# Fitting a minibinder to a Massilia DUF6968 protein

How does a small protein cover a greasy surface that is interrupted by polar groups? That is the problem posed by this site on a DUF6968 domain-containing protein from Massilia. Leucines, isoleucines and phenylalanines lie among serines, threonines and positively charged side chains, across both helices and loops. Burying nonpolar atoms generally pays, while burying a polar group costs energy unless it finds a partner.

Target sequence: MEDDISDVISERRLSLATDDGSIASIIVRIGRPLCVAGPEVYRCHFQFLGFDNNKIRYAEGDDSMQALILALTKIASHLYTSAEFRSMRLTLDGQCNLGFPLFVSDHQSTLFPDPIGLLLI

Starting minibinder, 79 residues: SNFFGGMSEEQAKEELKKLVKEWEEAVKTKSPKEAAAEVAKQIDPNNRGLYLVFLAIVAIKAGDPDMLESALLQPMALQ

Computed backbone of the complex, before any changes:
Amino acid sequence: MEDDISDVISERRLSLATDDGSIASIIVRIGRPLCVAGPEVYRCHFQFLGFDNNKIRYAEGDDSMQALILALTKIASHLYTSAEFRSMRLTLDGQCNLGFPLFVSDHQSTLFPDPIGLLLI
Amino acid sequence: SNFFGGMSEEQAKEELKKLVKEWEEAVKTKSPKEAAAEVAKQIDPNNRGLYLVFLAIVAIKAGDPDMLESALLQPMALQ
């Protein structure tokens, strides 16, 4: 029951290379941000199917947009520090850049637009 | 404005390599977070881009998701 997000608004499929040469799928899922308490506390659930025991996680914000932005930040933080990513086994369409933003400000680095560049410095 | 506080990308890359080596030495005796805070003290406060990228690099290398999350939220918190 609580092991699935009930109102998924976005998904992304990632590939995980396993030791035996097979490829597993990991599904990143984001749920609709919802007001969960007053005054205006919004929660955006997310999970990684096939990763981290499908644990449902969330971010909270002052409105639905902030909750979503913070959920994307947490998604990037979990994926880009994972052992699977750091060993280059986690890919999106064959690329190590998984397409989740590292920096959310207008001062994003132009030097290292993908997280593999950061890992290998 | 310049993201790296007047440094070229090449200069920033060289400085980041130096800072990361110092962090790698410091983690022999300190936690990854303590080492990052200590090494970051030498970064010019006006060079916020260098600071943020340094924190992100060491958080990724440490495999610490809370550390990376904190680095990614710095622009929203600092003003």

Every structure and binding outcome here comes from computation rather than experiment. Each candidate applies its changes to the running best and is compared with it. All changes are in the binder.

## Helix 1 and the target's C-terminal stretch

Q: What does Glu9→Gln/Met67→Leu do to the starting design?

A: It is predicted to strengthen binding, and both changes carry forward. In helix 1, Glu9 hydrogen-bonds to target Thr110 and the Leu111 backbone. Gln9 instead bonds to the target's His107 backbone and rests against Thr110, while binder Ser1 also engages His107. Position 67 has no lasting target contact either way, but the credit cannot be divided.

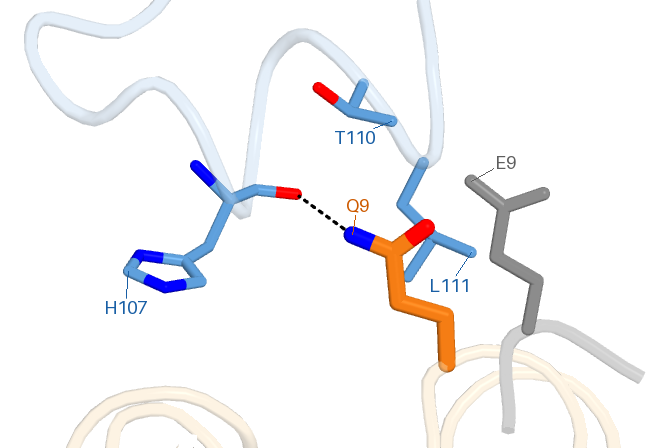
Glu9→Gln, with the old side chain in gray, the new one in orange and target His107, Thr110 and Leu111 in blue. These views use one predicted model apiece and draw its polar contacts as dashes; the discussion ignores those that don't recur across predictions.

Q: How does Lys61→Leu/Asp64→Ile compare?

A: It scores far below the running best. Lys61, in helix 3, lies against target Leu119 and Ile121 and hydrogen-bonds to their backbones. Leucine still touches Leu119 but has no amino group to make those bonds, a likely reason for the drop. Position 64 only grazes target Thr81 in either form.

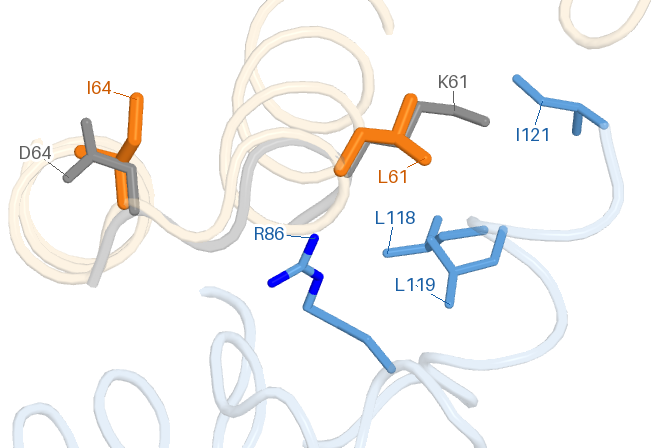
Lys61→Leu/Asp64→Ile beside target Arg86, Leu118, Leu119 and Ile121.

Q: What about Phe4→Leu/Leu52→Ile/Lys61→Glu?

A: The calculation strongly disfavors it. Glu61 cannot donate lysine's hydrogen bonds and settles against target Ile116 instead. In the binder's N-terminal loop, Leu4 keeps target Leu111 but loses His107, and Ile52 gives up a faint contact with target Gln108. Any of these losses may contribute.

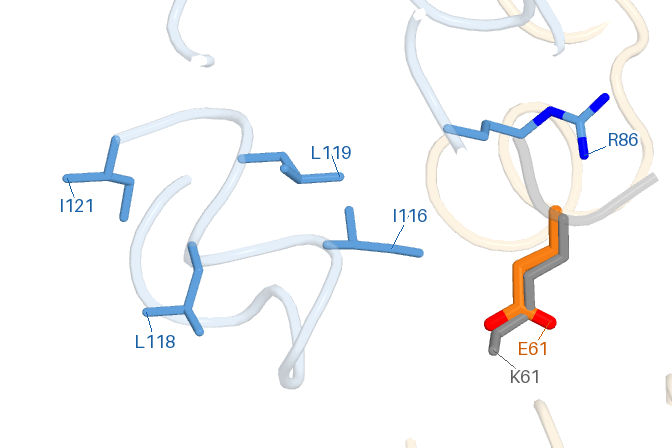
Lys61→Glu with target Arg86, Ile116, Leu118, Leu119 and Ile121.

## Helix 4 and the edges of the interface

Q: How does Pro65→Ile/Met76→Gln fare?

A: It comes out far behind in the prediction. Ile65 sits more fully against target Ser77, His78 and Thr81 than proline does. Farther along helix 4, however, Gln76 loses methionine's nonpolar contact with target Ile69 and only brushes Asp106. The whole binder shifts, so closer packing at one spot may come at the expense of the overall fit.

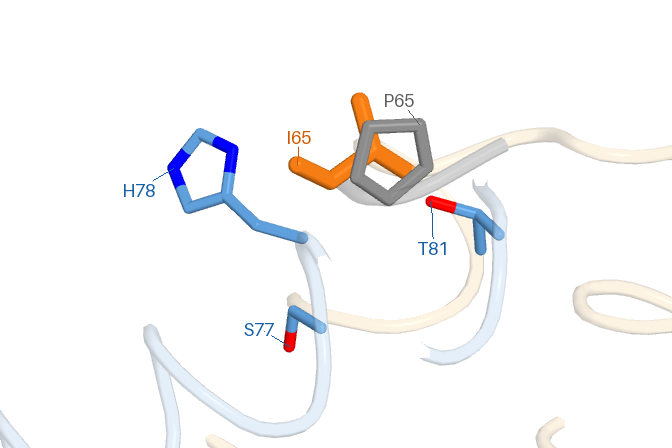
Pro65→Ile beside target Ser77, His78 and Thr81.

Q: What follows from Val20→Met/Gln79→Arg?

A: The pair is computed to be highly unfavorable. Met20, like valine, only skims target Ile121, and the terminal Arg79 just reaches target Asp62. Elsewhere, binder Ile57 loses target Phe112 and binder Ser1 leaves His107. The contacts at the changed positions do not explain so large a drop.

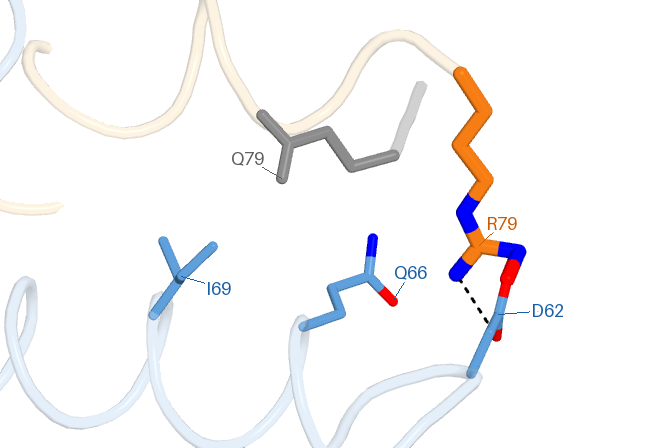
Gln79→Arg with target Asp62, Gln66 and Ile69.

Q: Where does Leu16→Met/Ala62→Asp land?

A: It scores below the running best. Met16, in helix 1, keeps leucine's contact with target Phe112 and adds Ile121, while binder Ile57 loses Phe112. Position 62 stays off the target. Aspartate suits helices less well than alanine and might unsettle the end of helix 3, though this pair cannot establish that.

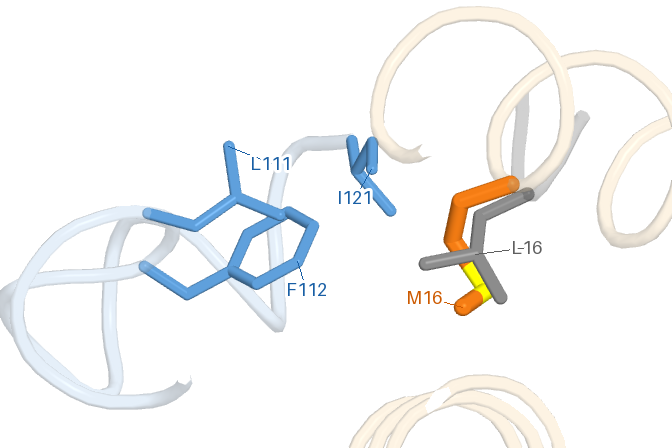
Leu16→Met beside target Leu111, Phe112 and Ile121.

## Around target Arg86 and Lys74

Q: What is the effect of Ile57→Phe/Lys61→Glu?

A: It is predicted to weaken binding greatly. Ile57 nestles among target Phe112, Leu118 and Ile121, whereas the bulkier Phe57 makes only glancing contact, and the binder moves. Glu61 gains a salt bridge to target Arg86 but loses the bonds to the Leu119 and Ile121 backbones. Pairing the charges apparently cannot repay those losses.

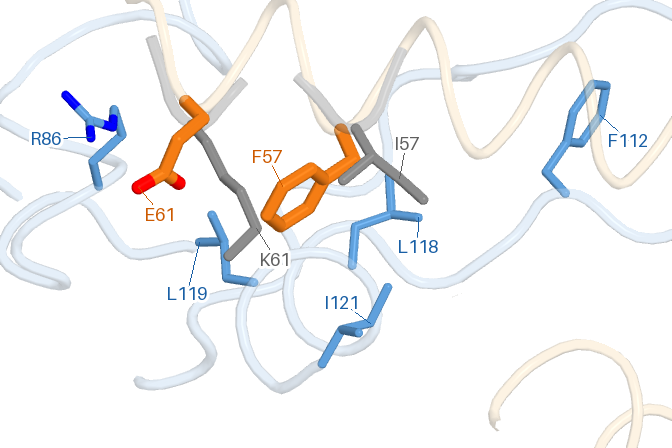
Ile57→Phe/Lys61→Glu with target Arg86, Phe112, Leu118, Leu119 and Ile121.

Q: How does the calculation treat Ala62→Arg/Glu69→Leu?

A: This candidate is strongly disfavored. Glu69, in helix 4, forms a salt bridge with target Lys74. Leucine lies against target Thr73, Lys74 and Ser77 but offers no countercharge. Arg62 also brings a positive charge to the fringe of target Arg86, so both changes plausibly worsen the electrostatics.

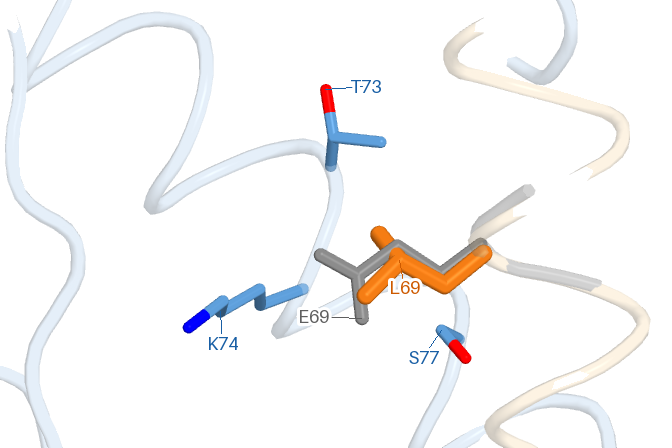
Glu69→Leu beside target Thr73, Lys74 and Ser77.

Q: What happens with Leu52→Phe/Val53→Ala/Lys61→Tyr?

A: These helix 3 changes fall far behind in the prediction. Ala53 loses valine's contacts with target Gln108 and Phe112, and Phe52 only grazes target Val104. Tyr61 retains a hydrogen bond to the target's Leu119 backbone but none of lysine's other contacts. The added rings seem to offer little in return.

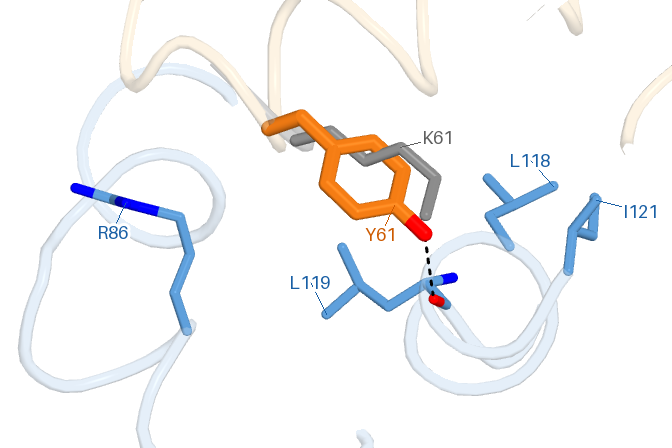
Lys61→Tyr with target Arg86, Leu118, Leu119 and Ile121.

Q: And Phe4→Arg/Leu52→Phe/Gly63→Ser?

A: The combination is computed to be very unfavorable. Ser63, in a loop, gains a hydrogen bond to target Arg86, and Phe52 remains peripheral. Arg4 abandons phenylalanine's contacts with target His107 and Leu111. Losing that aromatic packing may outweigh the new bond, and the loop may also miss glycine's flexibility.

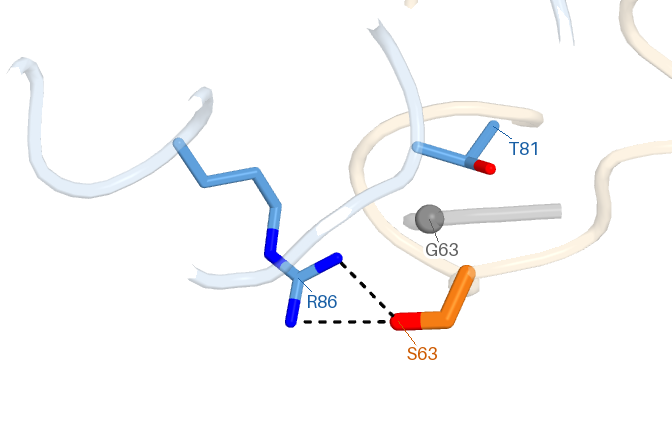
Gly63→Ser beside target Thr81 and Arg86.

## The contact faces of helices 3 and 4

Q: How does Lys61→Glu/Leu73→Asn compare?

A: It scores far below the running best. The changes remove lysine's hydrogen-bond donor and a leucine that covers target Leu70 and Thr73. The prediction cannot place this binder reliably, so what the new side chains touch is unknown.

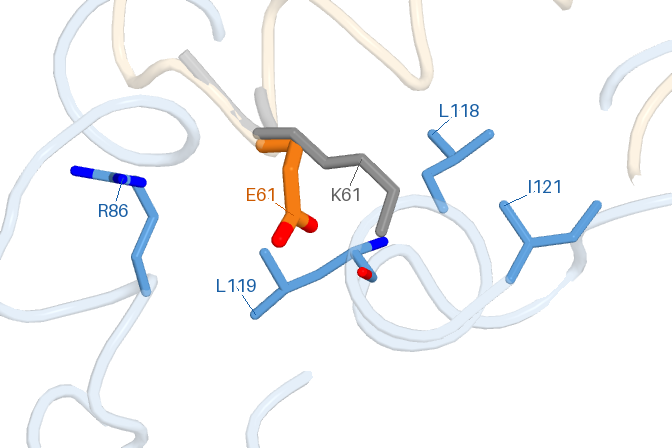
Lys61→Glu, with the variant laid onto the earlier design's pose, beside target Arg86, Leu118, Leu119 and Ile121.

Q: What does Phe3→Ile/Leu16→Gly/Ile60→Val do?

A: Much weaker binding is predicted. In the running best, Phe3 meets target Ser105, His107 and Gln108, Leu16 meets target Phe112, and Ile60 meets target Leu118 and Leu119. Each replacement is smaller, and glycine can destabilize a helix. Lost packing is a reasonable guess, but no trustworthy arrangement of the complex emerges to confirm it.

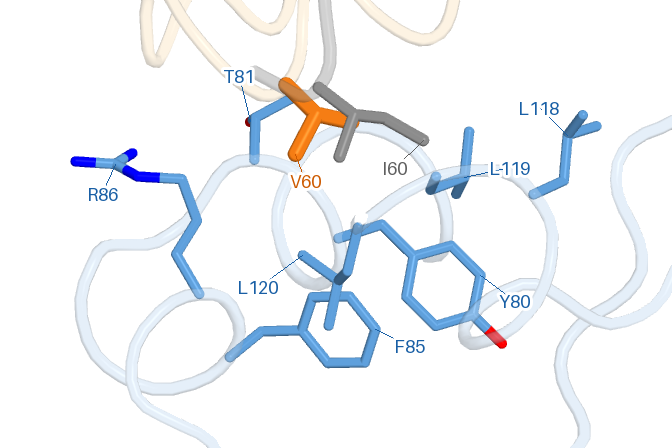
Ile60→Val with target Tyr80, Thr81, Phe85, Arg86, Leu118, Leu119 and Leu120.

Q: Where does Ile57→Leu/Leu73→Gln land?

A: The prediction puts it far behind. Gln73 preserves contact with target Leu70 and Thr73 and adds a hydrogen bond to Thr73. Leu57 keeps target Leu118 but loses Phe112 and Ile121. Leucine and isoleucine differ only in branching, which suggests that shape matters here, though the glutamine may share the blame.

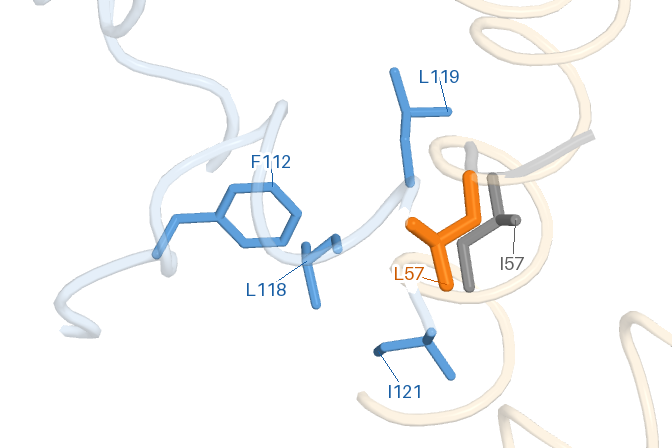
Ile57→Leu beside target Phe112, Leu118, Leu119 and Ile121.

## The binder's N-terminal region and target His107

Q: What comes of Ser1→Arg/Gln9→Arg/Ala62→Ser?

A: Predicted binding is essentially unchanged, and the running best stays. Arg1 and Arg9 both give up hydrogen bonds to target His107, although Arg9 still leans on target Thr110. Ser62, like alanine, stays clear of the target. The Ser1 bond thus looks dispensable, making its loss in many earlier candidates an unlikely explanation for their results.

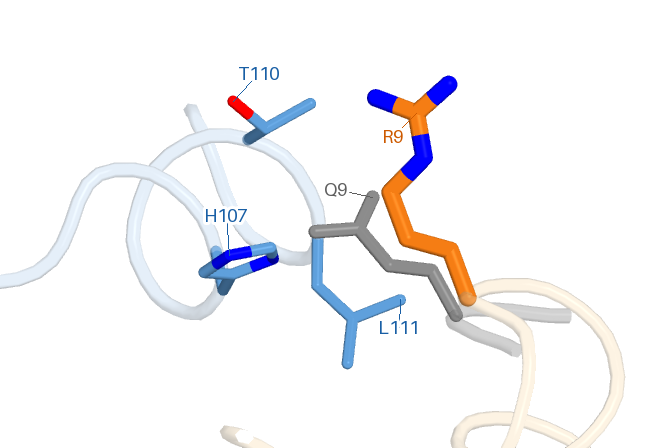
Gln9→Arg with target His107, Thr110 and Leu111.

Q: How does Phe3→Met/Lys61→Ala fare?

A: It is heavily disfavored by the calculation. Neither new side chain holds a lasting contact with the target, and the binder changes position. Removing both the ring beside target His107 and the lysine at Leu119 and Ile121 probably loosens separate parts of the interface at once.

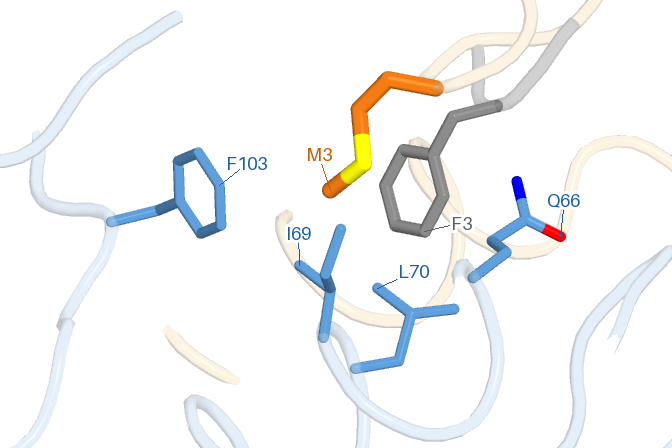
Phe3→Met, with the old binder laid onto the new pose, and target Gln66, Ile69, Leu70 and Phe103.

Q: What about Phe3→Trp/Asp64→Glu?

A: It scores far below the running best. Trp3 keeps target His107 and Gln108 but loses Ser105, and Glu64 remains at the margin of target Thr81. Nearby, binder Phe4 trades target His107 for Phe112, and binder Val53 loses Gln108. The larger ring may disturb its neighbors, but these modest differences do not clearly account for the drop.

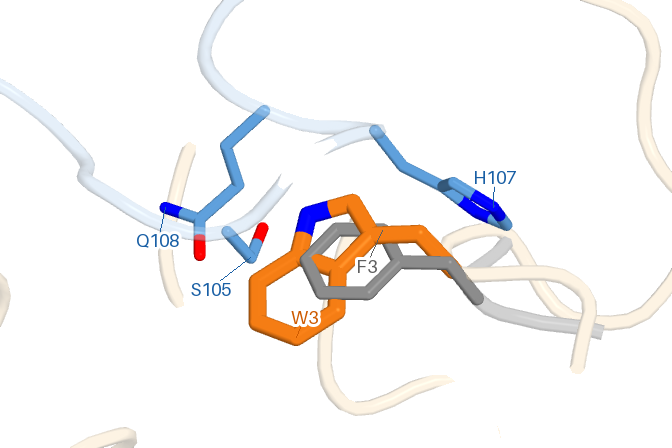
Phe3→Trp beside target Ser105, His107 and Gln108.

Q: What is the effect of Gln9→His/Pro75→Met?

A: The pair comes out ahead in the prediction and joins the running best. His9 hydrogen-bonds to target His107 and lies against both it and Thr110, while binder Ser1 lets go of His107. Met75 touches target Val104, as proline does. The histidine contacts could help, as could removing a proline from helix 4, but neither change is tested alone.

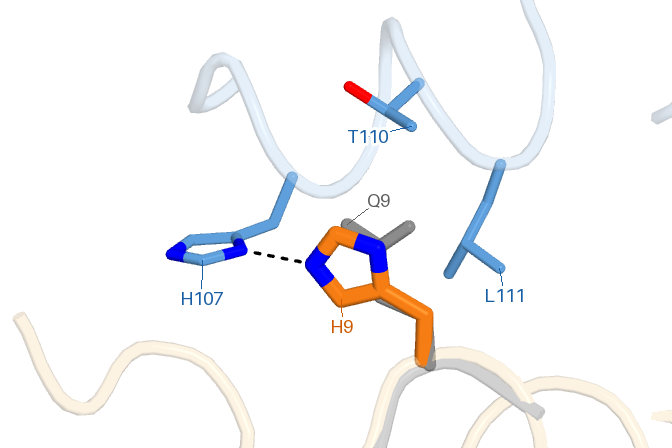
Gln9→His with target His107, Thr110 and Leu111.

## Helix 4 against the target's helical face

Q: What happens with Val53→Ala/Leu68→Phe/Glu69→Ala?

A: This set is predicted to weaken binding sharply. Phe68 keeps target Ser77 and Thr81 and adds Tyr80, Leu102 and Leu118. Ala53 settles against target Phe112, which valine now only skims. But Ala69 loses the salt bridge to target Lys74, and binder Leu16, Lys17 and Lys61 each lose some packing. As with Leu69 earlier, extra nonpolar contact does not appear to make up for the missing charge.

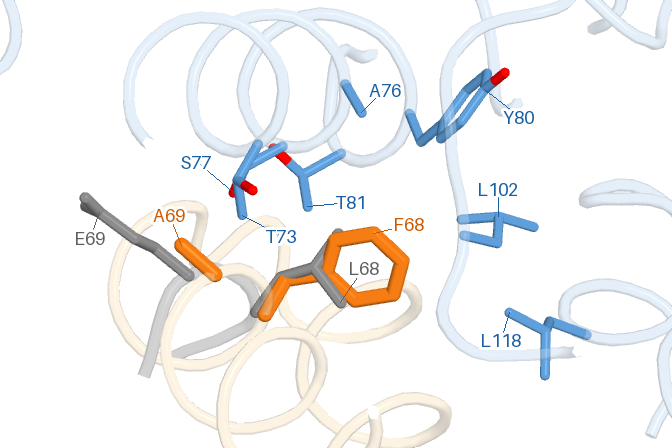
Leu68→Phe/Glu69→Ala with target Thr73, Ala76, Ser77, Tyr80, Thr81, Leu102 and Leu118.

Q: How does His9→Glu/Gln42→Glu/Leu73→Ile compare?

A: It is computed to be favorable and becomes the running best. Glu9 lacks histidine's hydrogen bond but rests against target His107 and Leu111. Position 42, in helix 2, stays off the target. Ile73 makes a firmer contact with target Leu70, which leucine by now only brushes. Binder Met75 moves from target Val104 to Phe103, and binder Met76 gains target Thr73. A better seated helix 4 is one possible explanation.

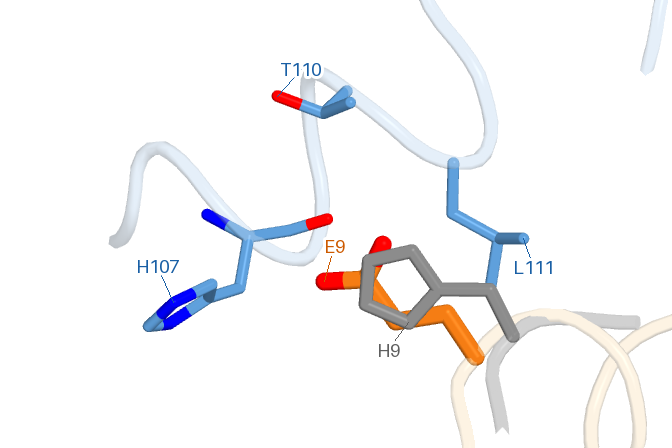
His9→Glu beside target His107, Thr110 and Leu111.

## The interface as a whole

That candidate is the best overall, and its predicted binding is far stronger than the starting design's.

Final sequence: SNFFGGMSEEQAKEELKKLVKEWEEAVKTKSPKEAAAEVAKEIDPNNRGLYLVFLAIVAIKAGDPDLLESALIQMMALQ

It differs from the start by Gln42→Glu/Met67→Leu/Leu73→Ile/Pro75→Met. Position 9 has returned to glutamate, so the net gain belongs to these four changes as a group. Of them, only Ile73 and Met75 touch the target in the confidently modelled complex.

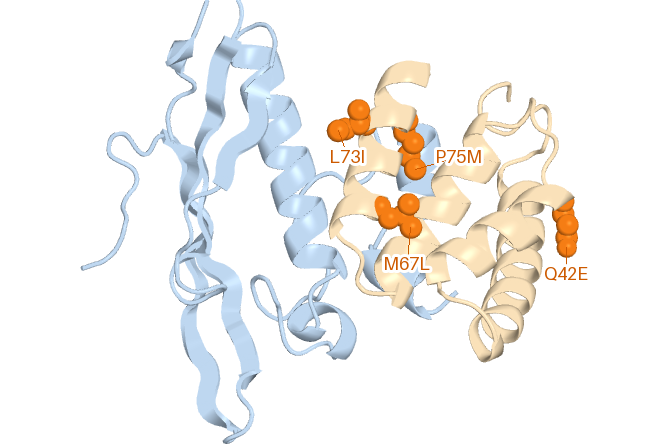
The whole final complex, with the target in pale blue, the binder in pale orange and the side chains that differ from the start as orange spheres.

What does this target want from a binder? Because the changes always come in groups, preferences at single positions are inferences. Along helix 3, the predictions favor isoleucines at binder positions 57 and 60 to cover target Leu118, Leu119 and Ile121. They also favor Lys61, whose hydrocarbon stem can lie along that stretch while its amino group bonds to the backbone. Every candidate that replaces it, whether with leucine, glutamate, tyrosine or alanine, falls far behind.

Along helix 4, the predictions favor a negative charge at binder position 69, opposite target Lys74, with nonpolar side chains around it. Binder Leu68, Leu72, Ile73, Met75 and Met76 cover the target's helical face from Leu70 to Thr81 and its loop residues Leu102, Phe103 and Val104.

Near the binder's N-terminus, they favor phenylalanines at positions 3 and 4, against target Gln108 and Leu111, and leucine at 16, against target Phe112. Position 9 looks tolerant, with glutamate, glutamine, histidine and arginine all appearing in candidates that hold level or come out ahead.

The predictions argue against shrinking or reshaping the binder's side chains at 3, 4, 57 and 60, and against giving up Lys61 or Glu69 for more nonpolar surface. A new hydrogen bond, salt bridge or aromatic contact is best judged alongside whatever the rest of the interface loses to make room for it.